Interviewer: What is the target, and where does the binder meet it?

Designer: It is ScpB, a subunit of the SMC-Scp complex, from Bacteroidota. The site combines helices, loops and a little strand, and faces the binder's first and third helices. Nothing here is measured: the structures and the effects on binding are all computed.

Interviewer: The target sequence is: MLKKVDILNFITDFRKAPNQIKSLAEITAHLKLENEGTLLPLLEEMKSLRTLREVEKDGERAFQVTAK

The starting binder is: SEEEDDSGLSPDEKRDRLVIRTLRKILDVFGKFVLKTESVREVRIALKIIQKIAKKLRKKITKKALKRFDENVDVFKILVKVNISDLLQ

Backbone model:
């Protein structure tokens, strides 16, 4: 079962930078998902909870942890 | 890497980079623990420990690096919030 923490585990890498930006494609590939169908609802939930924000990376949809 | 880029930095900038690197190493260890644990109590304790450590480390950093320092802690707090949310659902 895909969980919100699985997404954060990929996006957060304190050794490199605390607030990396990962594209939708990168997240989908990392989690080894065949398509983004199960991922999109979780991402929208995390945006509504203000734990992630959506940004643009190289013309693609991307996400990062919401830090002030 | 991070130590090799100290050329041309003031003593304050070198200290800021060292303090933030130290914080990040600690957050990496605690973050991996938080992501594996199934106990909300342990996650909340880990957050309290991190907040105490961060408070002490923050006193050693200059004002110009505070935003960068605080961003690390803020991201960790969000990791904790989401982990607790997943555990309680």
């Amino acid at each position: 079962m895909l969980k919100k923490v699985d997404i954060l585990n990929f996006i957060t890498d304190f050794r490199k930078a605390p607030n990396q930006i990962k594209s939708l494609a990168e997240i989908t590939a990392h989690l080894k998902l065949e398509n983004e169908g199960t991922l999109l609802p979780l991402l929208e939930e995390m945006k509504s909870l203000r734990t992630l924000r959506e940004v643009e990376k190289d013309g693609e949809r991307a996400f990062q942890v919401t830090a002030k | 890497s991070e130590e090799e880029d100290d050329s041309g930095l003031s003593p304050d900038e070198k200290r800021d980079r060292l303090v933030i690197r130290t914080l990040r190493k600690i957050l990496d260890v605690f973050g991996k623990f938080v992501l594996k644990t199934e106990s909300v109590r342990e996650v909340r304790i880990a957050l309290k420990i991190i907040q105490k450590i961060a408070k002490k480390l923050r006193k050693k950093i200059t004002k110009k690096a505070l935003k960068r320092f605080d961003e690390n802690v803020d991201v960790f707090k969000i990791l904790v919030k989401v982990n607790i949310s997943d555990l309680l659902q």

Each mutant is built on and compared with the best design so far, the reference. What happens with N72L, L79I and V82Y?

Designer: They are predicted to be strongly deleterious. In the reference's third helix, Asn72 touches target Pro18, Leu79 meets target Leu8, and Val82 nestles among target Lys4, Val5, Leu8 and Thr51. The mutant cannot be placed reliably, so crowding by tyrosine is only a guess.

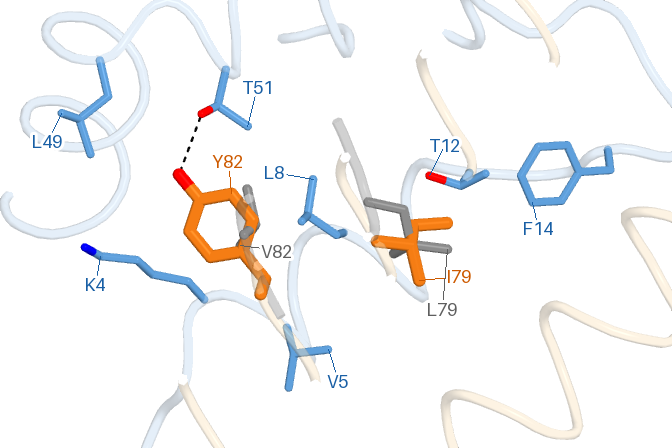
V82Y and L79I near target Val5, Leu8 and Thr51, with old side chains gray, new ones orange and target residues blue. Each close-up shows one of several predicted models, with close polar atoms joined by dashes; the text follows the consensus of the predictions, so the two can differ.

Interviewer: And I78H, V82T and D86Q?

Designer: These are predicted to diminish binding sharply. Binder Ile78 normally lies against target Thr51, Val65 and Thr66, while binder Asp86 forms a salt bridge with target Lys4 and hydrogen-bonds to the backbone there. No dependable arrangement emerges, but losing both hydrophobic surface and charge could be costly.

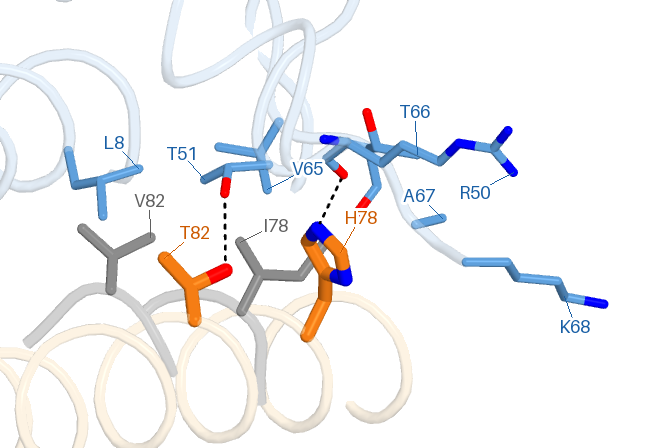
I78H and V82T near target Leu8, Thr51 and Val65.

Interviewer: What about L79G alone?

Designer: It is predicted to be deleterious. Leucine rests against target Leu8, which glycine hardly reaches. That hydrophobic contact probably matters, and glycine may also loosen the helix.

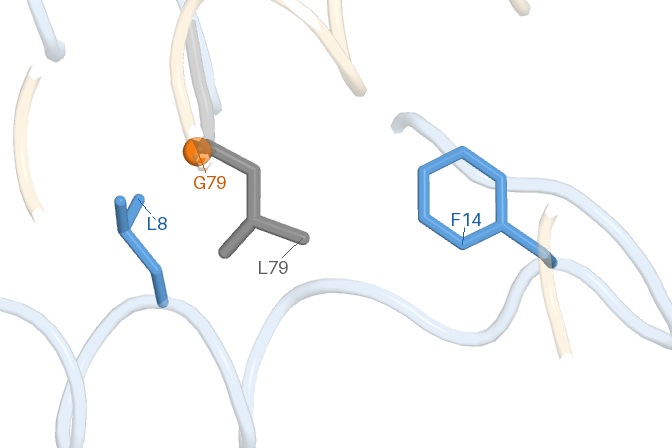
L79G beside target Leu8 and Phe14.

Interviewer: How do R24E, I78L and S85R fare?

Designer: The prediction is strongly deleterious, with no trustworthy pose. In the reference, first-helix Arg24 leans on target Phe14 and hydrogen-bonds to the backbone of target Lys16, while Ser85 grazes target Lys4. Arginine might repel that lysine, but this cannot be separated from losing binder Arg24 or reshaping Ile78.

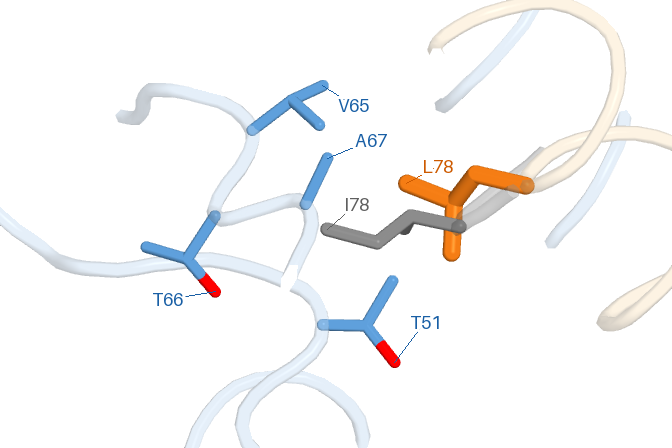
I78L beside target Thr51, Val65 and Thr66.

Interviewer: What of T22I, N83K and S85D?

Designer: Together they are predicted to boost binding, and this mutant becomes the reference. Binder position 22 makes no lasting contact either way, Lys83 touches target Val5 as asparagine did, and Asp85 only brushes target Lys4 and Leu49. Binder Asp86 even loses its salt bridge, so the contacts don't explain the gain.

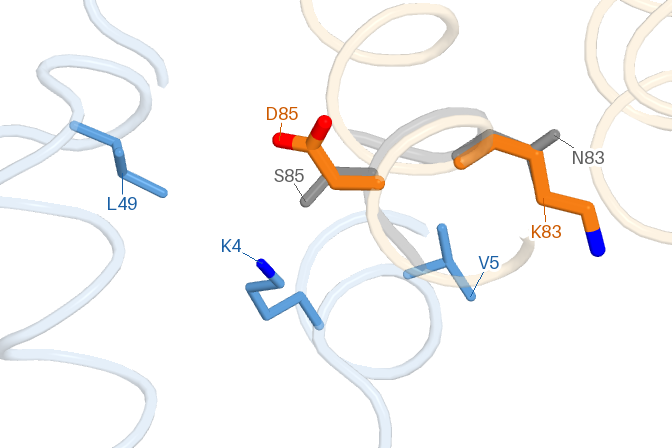
N83K and S85D near target Lys4, Val5 and Leu49.

Interviewer: What does F76R do?

Designer: It is predicted to diminish binding greatly. Binder Phe76 sits against target Phe14. Arginine keeps that contact and adds hydrogen bonds to target Asn9 and Thr12, but binder Lys25 and Asp28 stop packing against target Arg15. The new bonds probably cannot repay losing an aromatic partner and partly burying a charge.

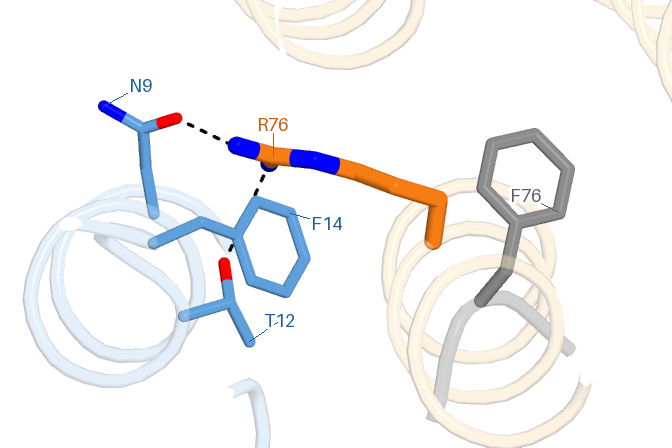
F76R among target Asn9, Thr12 and Phe14.

Interviewer: And N72H with D85S?

Designer: The pair is predicted to be beneficial and joins the reference. Histidine keeps asparagine's contact with target Pro18, and the restored serine hydrogen-bonds to target Lys4, which aspartate only brushed. Binder Leu79 also reaches target Phe14. A ring against proline or the hydrogen bond could each contribute.

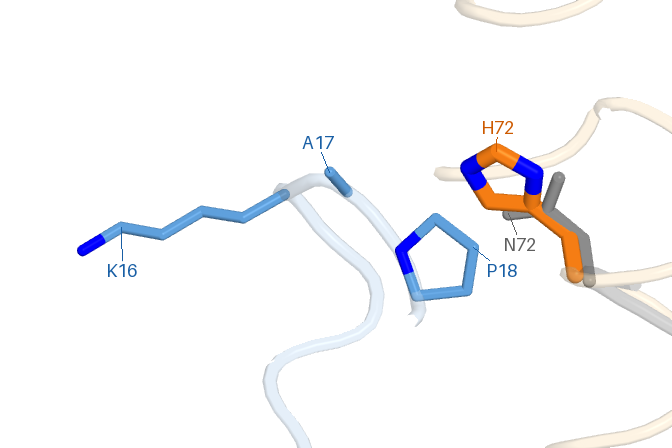
N72H beside target Lys16, Ala17 and Pro18.

Interviewer: What about H72L at that same position?

Designer: It is predicted to be neutral, so histidine stays. Leucine also rests on target Pro18, which suggests that this contact needs no ring.

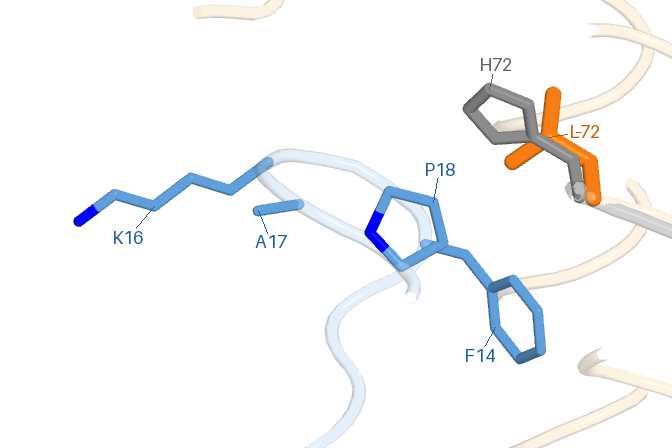
H72L near target Phe14 and Pro18.

Interviewer: How about I78N, L79W and V82S?

Designer: They are predicted to be highly deleterious. Asparagine hydrogen-bonds to the backbone of target Thr66, and tryptophan extends to target Val5 and Asn9. However, the isoleucine's packing is gone, serine scarcely fills the valine's niche, and binder Arg24 and Val75 lose target Phe14. Polar bonds seem a poor exchange for that hydrophobic fit.

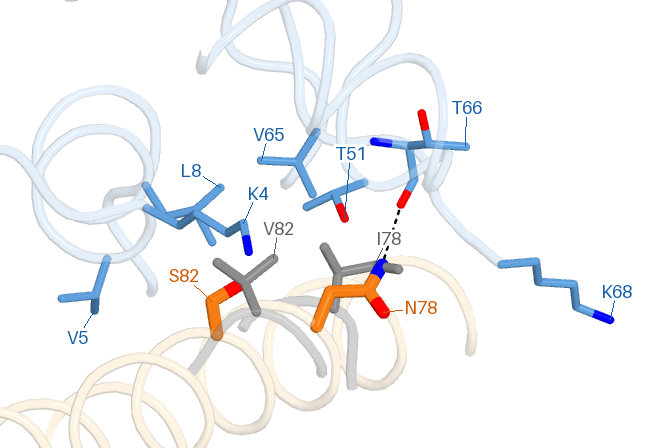
I78N and V82S near target Val5, Leu8, Thr51 and Thr66.

Interviewer: In the first helix, what do R24V and L35G do?

Designer: They are predicted to diminish binding severely. Valine still touches target Phe14 and Arg15 but not Lys16, and glycine all but loses leucine's contact with target Asn9. Both residues are shorter and less suited to a helix, so either could be responsible.

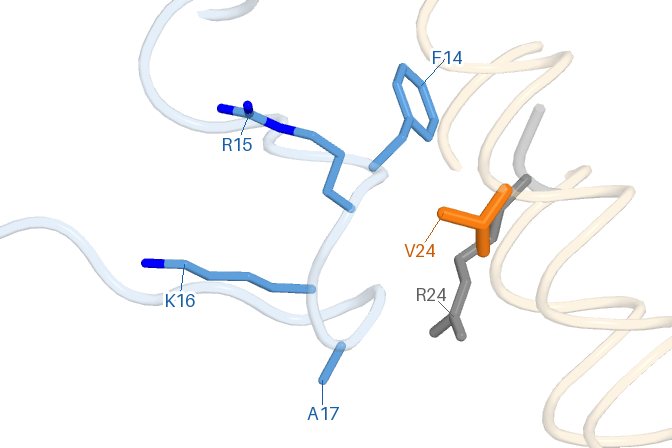
R24V beside target Phe14, Arg15 and Lys16.

Interviewer: And A65G, K81M and S85E?

Designer: This mutant is predicted to be deleterious. Glutamate turns serine's hydrogen bond with target Lys4 into a salt bridge, but methionine gives up lysine's bond to the backbone of target Leu49 and most of its contact with target Thr51. Glycine, away from the interface, may also weaken the third helix.

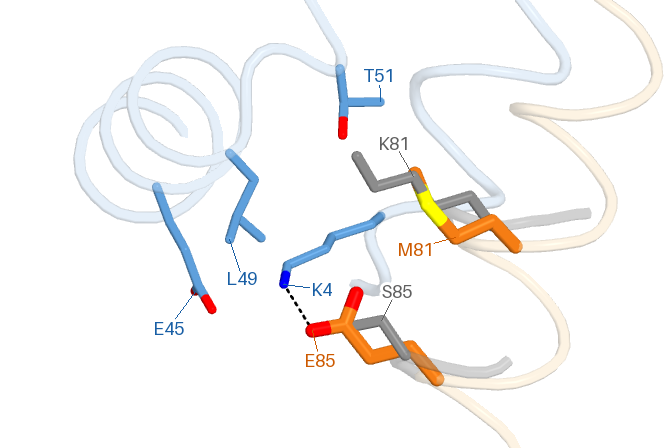
S85E and K81M near target Lys4, Leu49 and Thr51.

Interviewer: What comes of G31F, R68I and K81A?

Designer: They are predicted to diminish binding. Where glycine only skimmed target Phe14, phenylalanine lies against it and target Asn9. Binder position 68 stays out of steady contact, while alanine abandons target Leu49 and Thr51. Both mutants lacking binder Lys81 suffer, which suggests it is useful, though neither isolates it.

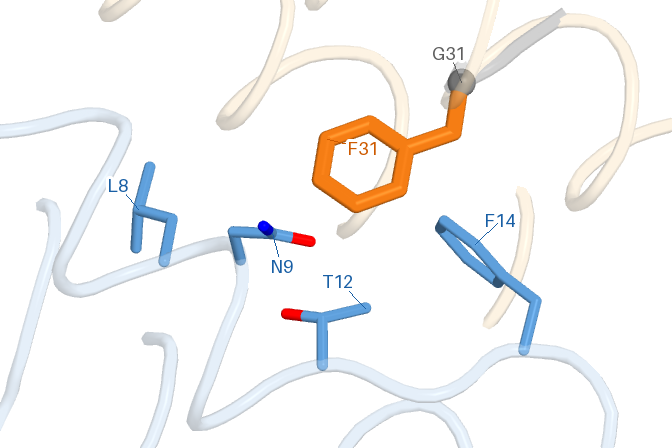
G31F near target Asn9, Thr12 and Phe14.

Interviewer: What about E71D with L79Y?

Designer: The predicted effect is deleterious. Aspartate touches target Pro18 as glutamate did. Tyrosine keeps leucine's neighbours and adds hydrogen bonds to target Leu8, Asn9 and Thr12, yet binder Arg24 and Leu27 lose target Phe14. As with tryptophan, a large ring here may disturb the first helix's grip.

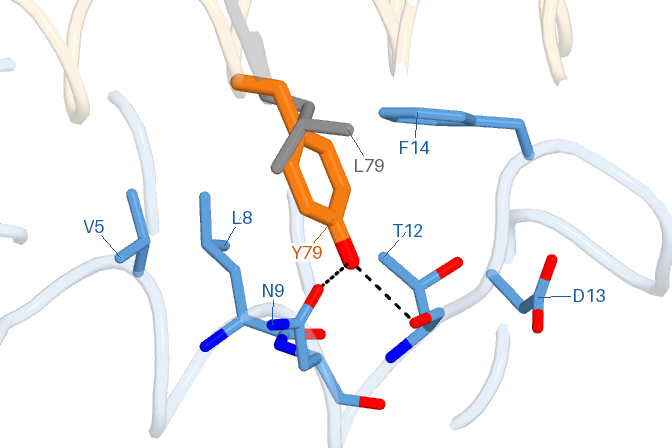
L79Y among target Leu8, Asn9, Thr12 and Phe14.

Interviewer: How does G31K fare?

Designer: It is predicted to boost binding and is carried into the reference. Unlike glycine, lysine reaches from the first helix to lie along target Asn9 and Phe14, hydrogen-bonding to the backbone and side chains of target Asn9 and Thr12. Its flexible stem and charged tip plausibly suit this mixed surface, outweighing some packing lost by binder Arg24 and Leu79.

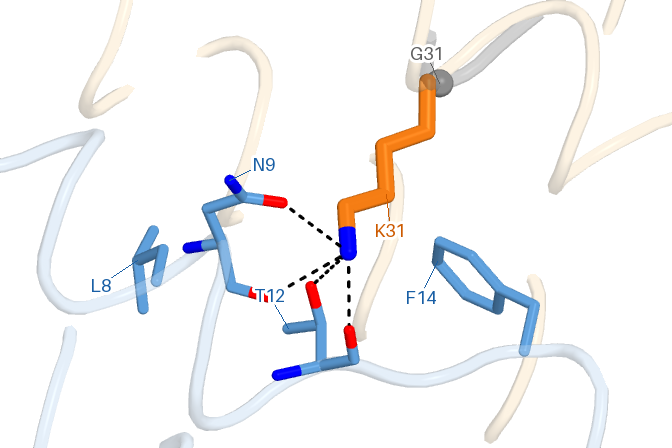
G31K beside target Asn9, Thr12 and Phe14.

Interviewer: And E71A with I78R?

Designer: That pair is predicted to be strongly deleterious. Alanine settles against target Pro18, which glutamate only grazed. Arginine keeps isoleucine's contacts with target Thr51 and Val65 and bonds to the backbone of target Thr66. Elsewhere, binder Asp28 and Asp86 lose packing. A charge may suit position 78 poorly, but the local contacts don't explain so large a drop.

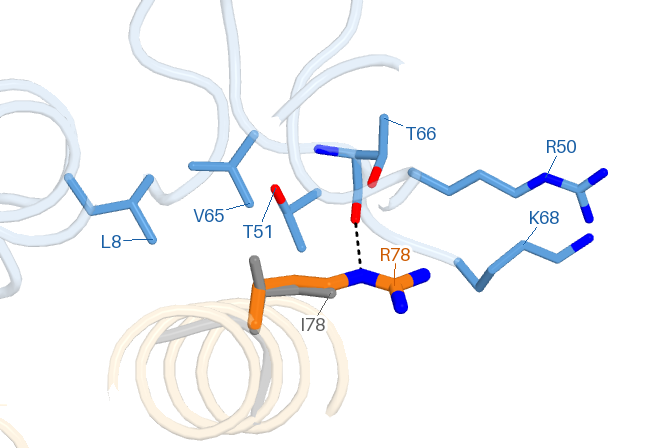
I78R near target Thr51, Val65 and Thr66.

Interviewer: What does D28Y do?

Designer: Its predicted effect is neutral, and the reference keeps aspartate. Either side chain lies against target Arg15, so a negative charge seems unnecessary at this first-helix position.

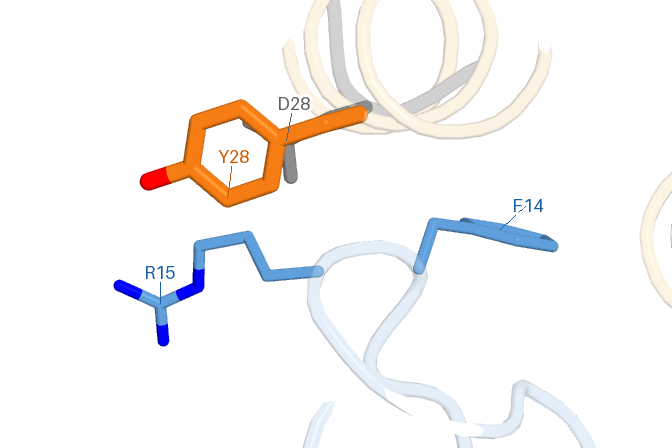
D28Y beside target Phe14 and Arg15.

Interviewer: Which design is best overall?

Designer: The one carrying T22I, G31K, N72H and N83K, with position 85 back to serine. It is predicted to bind far better than the start, and its modelled interface is confident.

Its sequence is: SEEEDDSGLSPDEKRDRLVIRILRKILDVFKKFVLKTESVREVRIALKIIQKIAKKLRKKITKKALKRFDEHVDVFKILVKVKISDLLQ

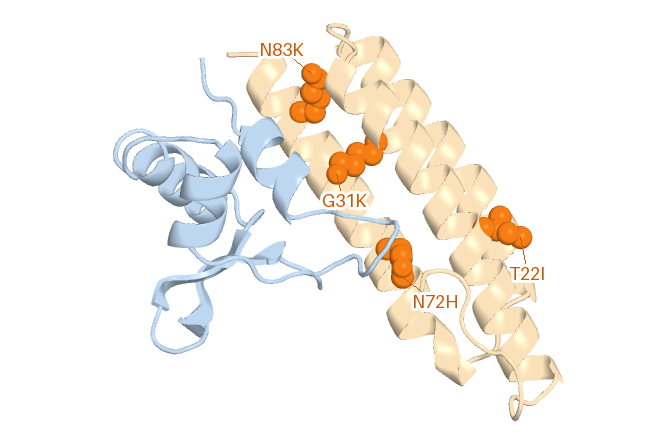
The final complex, with the target pale blue, the binder pale orange and side chains that differ from the start as orange spheres.

Interviewer: So what does this target want from a binder?

Designer: The predictions favor a hydrophobic face on the binder's third helix: aromatic Phe76 against target Phe14, Leu79 against target Leu8, and Ile78 and Val82 around target Thr51. At the edges they favor long polar side chains, most clearly Lys31 reaching target Asn9 and Thr12. Binder Arg24, Lys81 and Asp86 bond to target backbone and look worth keeping, though that evidence comes from combined mutations.

Binder positions 28 and 72 tolerate some change. The predictions argue against arginine at 76 and glycine at 79, and less directly against large rings at 79 or polar residues at 78 and 82. Extra hydrogen bonds do not appear to pay when they cost that hydrophobic fit.